Scientist: The target is an NlpC/P60 domain-containing protein, with this sequence: MVHWSENYIGSPYEMGSADCARLLGKVRKEVFNLPVPEEIEVDRHSSRLKRVGQMADLVAIYGEQTNDPKEGDAVLMICAGRPGHIGVYCEVNNEKCVLHAMENAGMVVLHKIRELDKFFLKVEGYYKWK

The starting minibinder is: MPEEEFERALSPEERREIIRRAIEMLRAYVVSEGNAERFIRGAARYLSRELVDLGGKPSPAMREFVARVLRALLERLRREQQ

Backbone model:
Amino acid sequence: MVHWSENYIGSPYEMGSADCARLLGKVRKEVFNLPVPEEIEVDRHSSRLKRVGQMADLVAIYGEQTNDPKEGDAVLMICAGRPGHIGVYCEVNNEKCVLHAMENAGMVVLHKIRELDKFFLKVEGYYKWK
Amino acid sequence: MPEEEFERALSPEERREIIRRAIEMLRAYVVSEGNAERFIRGAARYLSRELVDLGGKPSPAMREFVARVLRALLERLRREQQ
Repeated sequence: MVHWSENYIGSPYEMGSADCARLLGKVRKEVFNLPVPEEIEVDRHSSRLKRVGQMADLVAIYGEQTNDPKEGDAVLMICAGRPGHIGVYCEVNNEKCVLHAMENAGMVVLHKIRELDKFFLKVEGYYKWK
Repeated sequence: MPEEEFERALSPEERREIIRRAIEMLRAYVVSEGNAERFIRGAARYLSRELVDLGGKPSPAMREFVARVLRALLERLRREQQ
């Protein structure tokens, strides 16, 4: 069986229309048939600072923190010292990974969580979605 | 522009830089048989924009060349890991 993340890797990154928050919503709707709050759609804000603050707030409002994430759960990260970066937890070949849209890769990519520190990424927390 | 004409126009330094950046991307991210083609096309799009900003726009010929470089390097990296 093909892992669901394979349908997202390589998709273009575009701030406001194809960014980290939109990827989370898209995956949860398309793969997991979960509701997507309209507030996750942060494309009506053009400021990076406003978008970062909104993503952190949304995760805190709609999520329940867990130390044992499952596929489709949100991964809240700090990227180069800036909070509010979001990815989607997945497990590929028994490896814990995060699927996320990255501006400095121009696309959706898959990272091993154990290697994130090499790329100036730090997991802040994992969140289950209600 | 034919891809072969584009390739011949590259300097040795430009060719080396494309190869270096391609290796960096292939080692940074999880690339499997199932996602390889999608990864290669996305990375070729990104790298072609990053490597020609000094005076050019990304072209289909540049993207196809970079995609071929990525495919060749991925195959080599897989053989070296066996």

Colleague: All structures and binding outcomes here are predictions from modeled interfaces, not measurements.

Scientist: What do p.Ser32Tyr, p.Asn35Glu, p.Arg38Met and p.Phe39Val do to the binder?

Colleague: They are expected to hurt badly, leaving no reliable pose. In the binder's third helix, Arg38 hydrogen-bonds to the target's Ser11 and the backbone of Glu6, Asn7 and Ile9, which methionine cannot reproduce. Valine also shrinks the side chain covering target Ile9 and Met107. Blame cannot be divided, and the starting design remains the template.

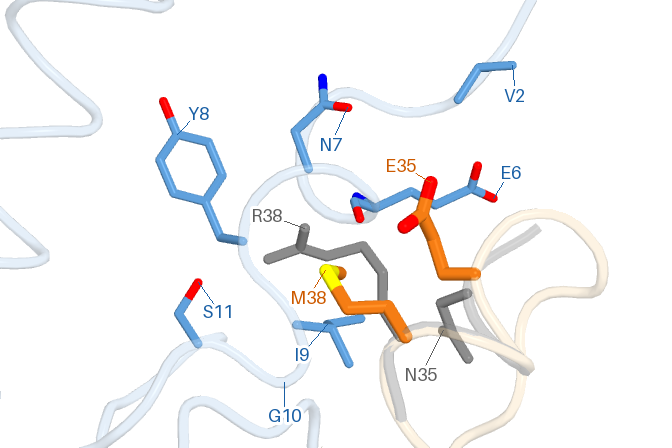
Binder p.Arg38Met and p.Asn35Glu are overlaid on the template's pose near target Glu6, Asn7 and Ile9, with old side chains gray, new ones orange and target residues blue. Each close-up shows one of several predicted models, with close polar atoms joined by dashes; only those that persist from model to model count as bonds in the text.

Scientist: What about p.Ala28Ile, p.Gly34Ala, p.Arg38Leu and p.Arg45Lys?

Colleague: A large predicted loss, with no convincing placement. Leucine cannot supply Arg38's hydrogen bonds, and lysine may not match Arg45's bond to the target's Gly10 backbone. Isoleucine might also crowd target Phe119, where the binder's Ala28 rests.

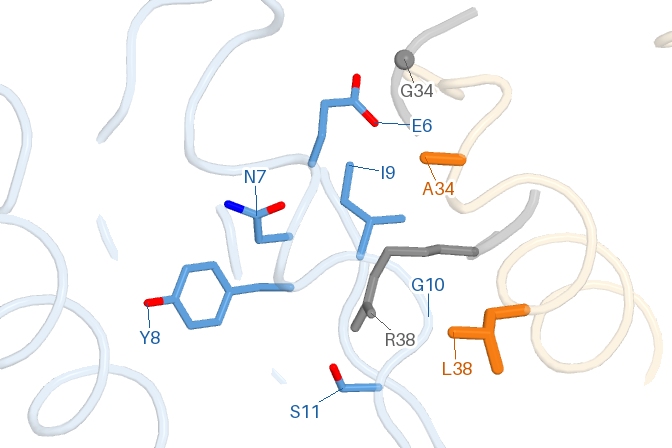
Binder p.Arg38Leu and p.Gly34Ala appear beside target Glu6 through Ser11.

Scientist: How does a variant with p.Val31Ile, p.Asn35Thr, p.Tyr46His and p.Glu50Gln fare?

Colleague: It is predicted to be advantageous and becomes the template. Binder Thr35 still lies against target Glu6 and Ile9. His46, like tyrosine, bonds to the target's Asn104 backbone and covers Asn104, Ala105 and Gly106. Positions 31 and 50 make no lasting contact. Elsewhere, binder Met25 now meets target Ala105, and Ser32 hydrogen-bonds to target Glu6. Those additions may contribute, but no single substitution earns the credit.

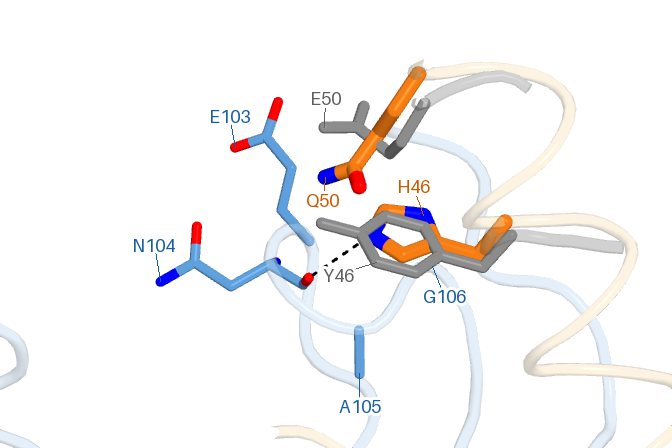
Binder p.Tyr46His and p.Glu50Gln are shown with target Glu103 through Gly106.

Scientist: On that template, what happens with p.Ser32Ala and p.Arg38Met?

Colleague: They are expected to hurt greatly, and the pose becomes uncertain. Alanine removes the loop hydroxyl that bonds to target Glu6. Methionine keeps a long chain at binder position 38 but lacks the guanidinium group, which can donate to several backbone carbonyls at once.

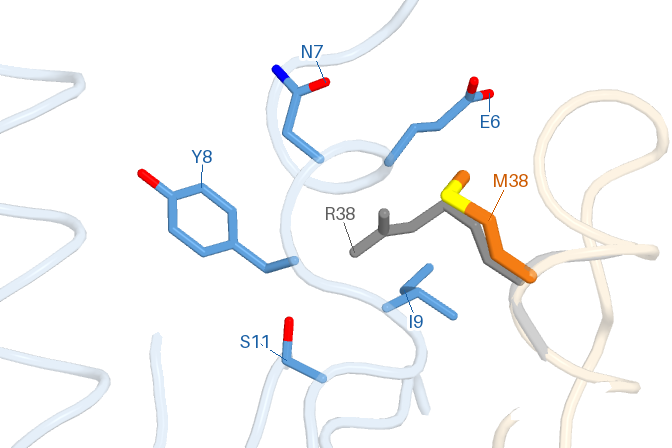
Binder p.Arg38Met is superimposed on the template's pose by target Glu6, Asn7 and Ile9.

Scientist: And p.Met25Arg, p.Tyr29Phe, p.Val30Ala and p.Arg38Ile?

Colleague: This combination is predicted to be severely damaging, with no dependable pose. Besides losing Arg38, it puts a charge at binder position 25, beside target Ala105. It also trims the binder loop, where Tyr29 contacts target Ala105, Val109 and His111, and Val30 contacts target Leu110, His111 and Lys112. Any of these could matter.

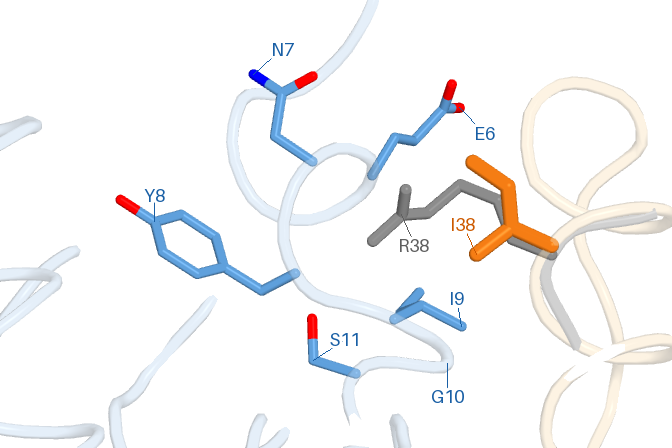
Binder p.Arg38Ile is overlaid on the template's pose beside target Glu6 through Ser11.

Scientist: Suppose the substitutions are p.Met25Ser, p.Val30Ile, p.Arg38Leu and p.Ala43Arg.

Colleague: The predicted loss is large, and no binding mode stands out. Arg38's bonds are again impossible, and serine may be too short to reach target Ala105. Binder Ala43 only grazes target Met107, so an arginine there is probably poorly placed to compensate.

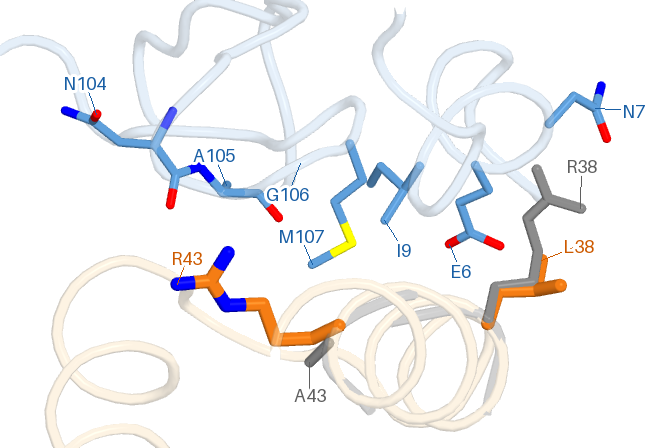
Binder p.Arg38Leu and p.Ala43Arg are laid onto the template's pose with target Glu6, Ile9 and Met107.

Scientist: What comes of p.Thr35Gly with p.Arg38Gln?

Colleague: The pair is expected to hurt, though a pose survives. Binder Gly35 only brushes target Glu6 and Ile9, and Gln38 skims the same stretch without arginine's backbone bonds. Binder His46 also stops packing against target Asn104. Glutamine is polar but shorter and neutral, which suggests that polarity alone is insufficient.

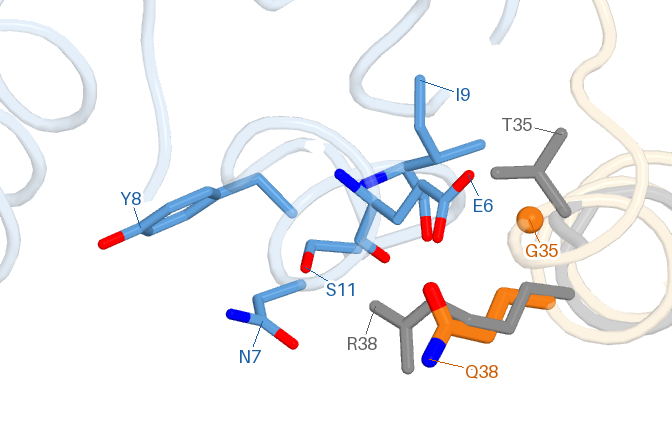
Binder p.Arg38Gln and p.Thr35Gly are drawn with target Glu6, Asn7 and Ile9.

Scientist: How about p.Arg38Ser and p.Gly42Asp?

Colleague: They are predicted to be highly damaging, and the binder has no clear placement. Serine is probably too short to span the target backbone as Arg38 does. One helical turn along, aspartate adds bulk and charge where binder Gly42 lies close to target Gly10 and Met107.

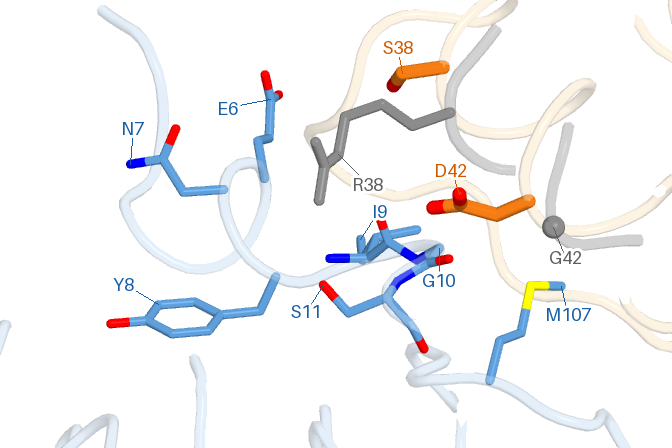
Binder p.Arg38Ser and p.Gly42Asp are superimposed on the template's pose near target Ile9, Gly10 and Met107.

Scientist: What do p.Arg27Tyr and p.His46Gln give?

Colleague: A predicted loss. Binder Gln46 bonds to the backbone of both target Glu103 and Asn104, but gives up histidine's packing on Asn104. Tyr27, in the second helix, loses arginine's faint contact with target Phe119. Binder Val30 also slips off target His111, and Phe39 off target Ile9. The extra hydrogen bond apparently does not repay the lost packing.

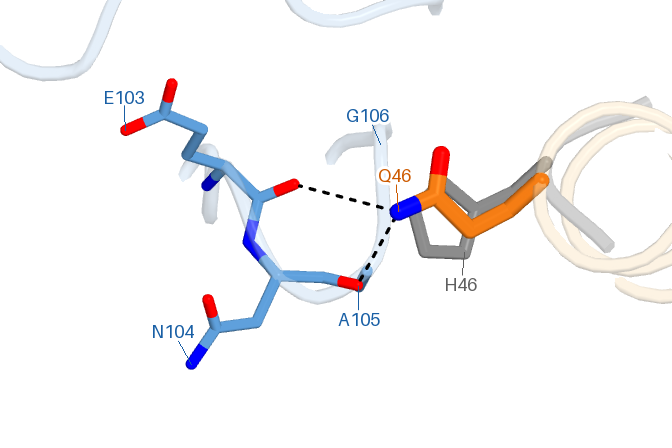
Binder p.His46Gln is shown against target Glu103 through Gly106.

Scientist: And p.Gly42Leu, p.Ala43Met, p.Arg45Gln and p.His46Phe, all in the third helix?

Colleague: Expect these to hurt considerably, as no trustworthy pose emerges. Two small binder residues near target Met107 become bulky, possibly holding the helix away. Phenylalanine lacks the side-chain donor that tyrosine, histidine and glutamine can offer the target's Asn104 backbone, and Arg45's contact with target Pro12 is also at risk.

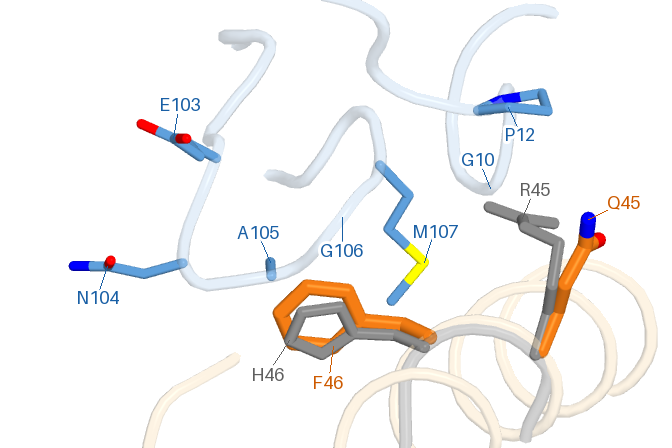
Binder p.His46Phe and p.Arg45Gln are overlaid on the template's pose by target Pro12 and Asn104.

Scientist: What is the effect of p.Val30Asp plus p.Ala43Glu?

Colleague: A heavy predicted loss, without a settled pose. Binder Val30 pairs its backbone with target Leu110 while its side chain rests on that strand. Aspartate could make the same backbone bond, but shielding its charge from water is costly, even near target Lys112. Glu43 adds another charge beside the target's nonpolar Met107.

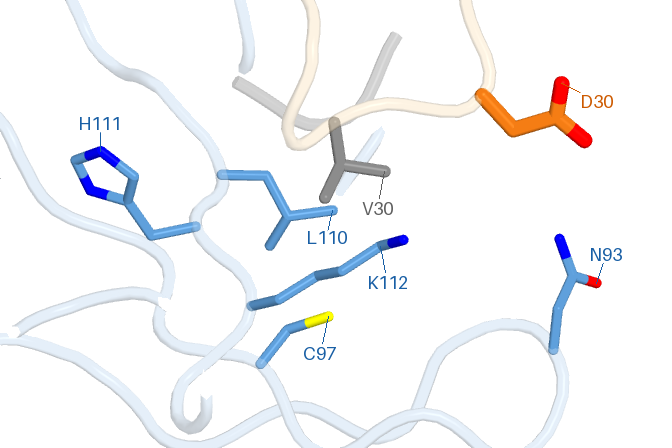
Binder p.Val30Asp is laid onto the template's pose beside target Leu110, His111 and Lys112.

Scientist: What if p.Val30Asp comes with p.Tyr29Met, p.Phe39Tyr and p.Arg45Glu?

Colleague: That is predicted to be very damaging, and the placement is unresolved. The binder loop loses both its aromatic ring and its valine. Tyr39 brings a hydroxyl to the greasy patch of target Ile9 and Met107, while Glu45 reverses the charge beside target Pro12. Their separate costs are unknown.

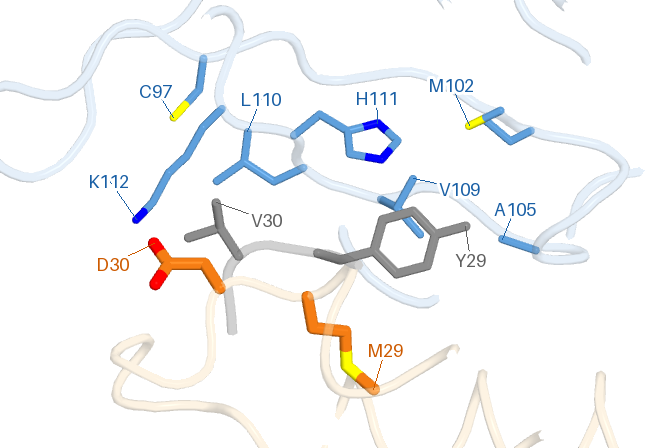
Binder p.Val30Asp and p.Tyr29Met are superimposed on the template's pose along target Val109 through Lys112.

Scientist: How do p.Tyr29Gly and p.Val30Thr fare?

Colleague: They bring a large predicted loss and no credible pose. Glycine removes the ring covering target Val109 and His111 and may loosen the binder loop. Threonine keeps valine's shape but makes it polar. Because only these two residues change, this loop looks like an anchor in its own right.

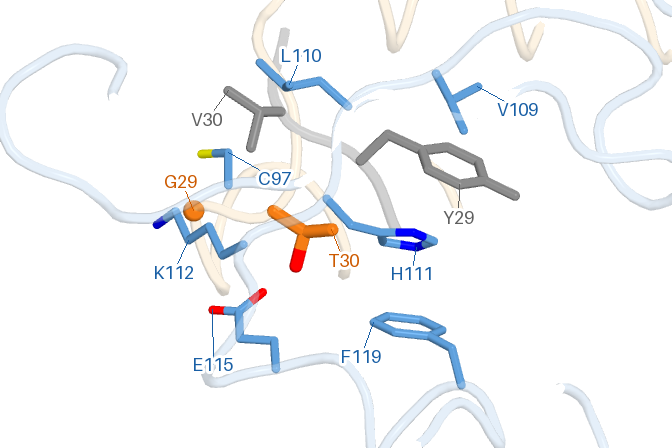
Binder p.Val30Thr and p.Tyr29Gly are overlaid on the template's pose near target Val109 through Lys112.

Scientist: What about p.Ile18Leu with p.Ser32Thr?

Colleague: These are expected to help, and the variant becomes the template. Neither residue at binder position 18, in the second helix, holds a target contact. Thr32 trades serine's bond to target Glu6 for light touches on Glu6, Val92 and Asn93. Binder Val30 stops packing on target His111, and His46 on target Asn104, so the contacts do not explain the gain. Ser32's bond seems dispensable, making Arg38 the likelier culprit when both were replaced earlier.

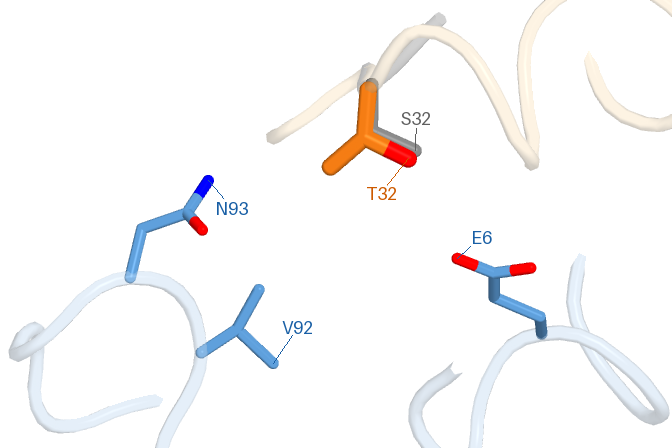
Binder p.Ser32Thr appears with target Glu6, Val92 and Asn93.

Scientist: From there, what do p.Met25Leu and p.Phe39Met do?

Colleague: They are expected to hurt sharply, leaving the pose undetermined. Both keep hydrophobic character, so shape may be the issue. Leucine may not reach target Ala105 as binder Met25 does, and flexible methionine may not replace Phe39's flat ring across target Ile9 and Met107.

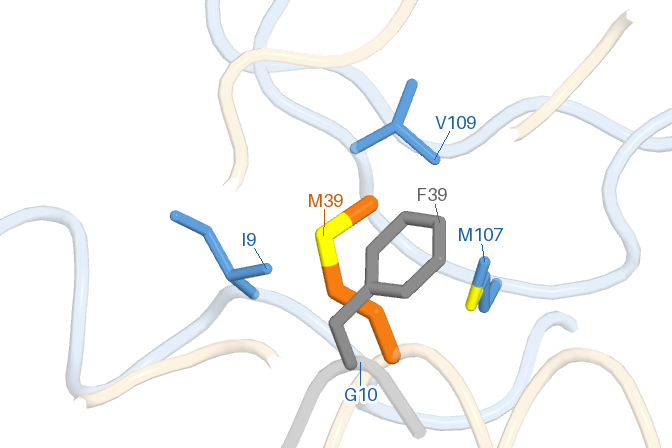
Binder p.Phe39Met is drawn with target Ile9, Gly10, Met107 and Val109.

Scientist: And p.Tyr29Met, p.Phe39Leu, p.Ala43Leu and p.His46Ile?

Colleague: The predicted loss is large, and the binder shifts. Its Met29 exchanges target Ala105 for Phe119, Leu39 keeps target Met107 but loses Ile9, and Leu43 makes no stable contact. Ile46 packs against target Met102, Asn104 and Ala105 without histidine's hydrogen bond. Binder Met25 moves to target Phe119, and the backbones of Arg27 and Ala28 bond to target Lys112, but Arg38 lets go of the target's Glu6 and Asn7 backbone. The new contacts seem a poor trade.

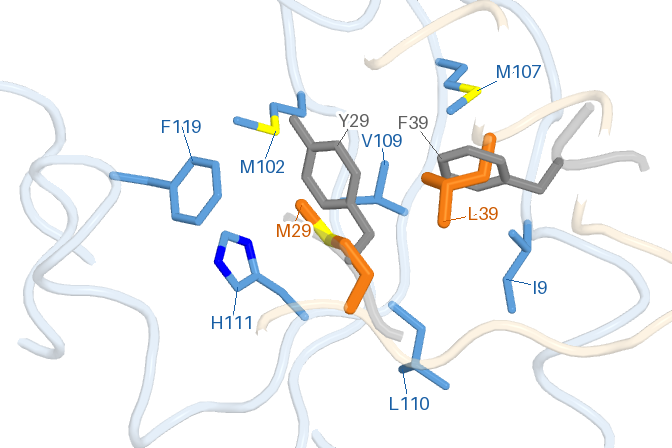
Binder p.Tyr29Met and p.Phe39Leu are shown with target Ile9, Met107, His111 and Phe119.

Scientist: Which design is best overall?

Colleague: The template carrying p.Ile18Leu, p.Val31Ile, p.Ser32Thr, p.Asn35Thr, p.Tyr46His and p.Glu50Gln, a large predicted gain over the start, with a confidently modeled interface: MPEEEFERALSPEERRELIRRAIEMLRAYVITEGTAERFIRGAARHLSRQLVDLGGKPSPAMREFVARVLRALLERLRREQQ

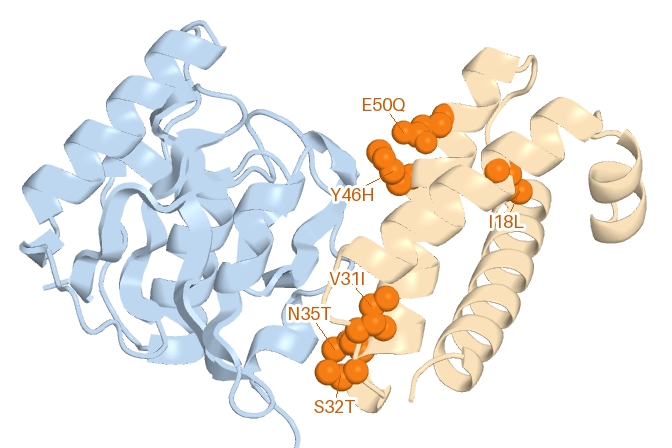
The whole final complex shows the target in pale blue, the binder in pale orange and side chains differing from the start as orange spheres.

Scientist: What does this target want from a binder?

Colleague: The predictions favor two anchors, though substitutions came in groups, so individual roles are inferred. One is binder Arg38, bonding to the target backbone at Glu6, Asn7 and Ile9, with Phe39's ring on target Ile9 and Met107. The other is the binder loop, with aromatic Tyr29 and nonpolar Val30 along target Val109 through Lys112.

Around them, the predictions favor Met25 against target Ala105, small Ala28 against target Phe119, Thr35 by target Glu6 and Ile9, Arg45 by target Gly10 and Pro12, and a hydrogen-bonding ring at position 46 for the target's Asn104 backbone. They disfavor replacing Arg38, losing the rings at 29 and 39, making position 30 polar, and adding bulk or charge at 42 and 43.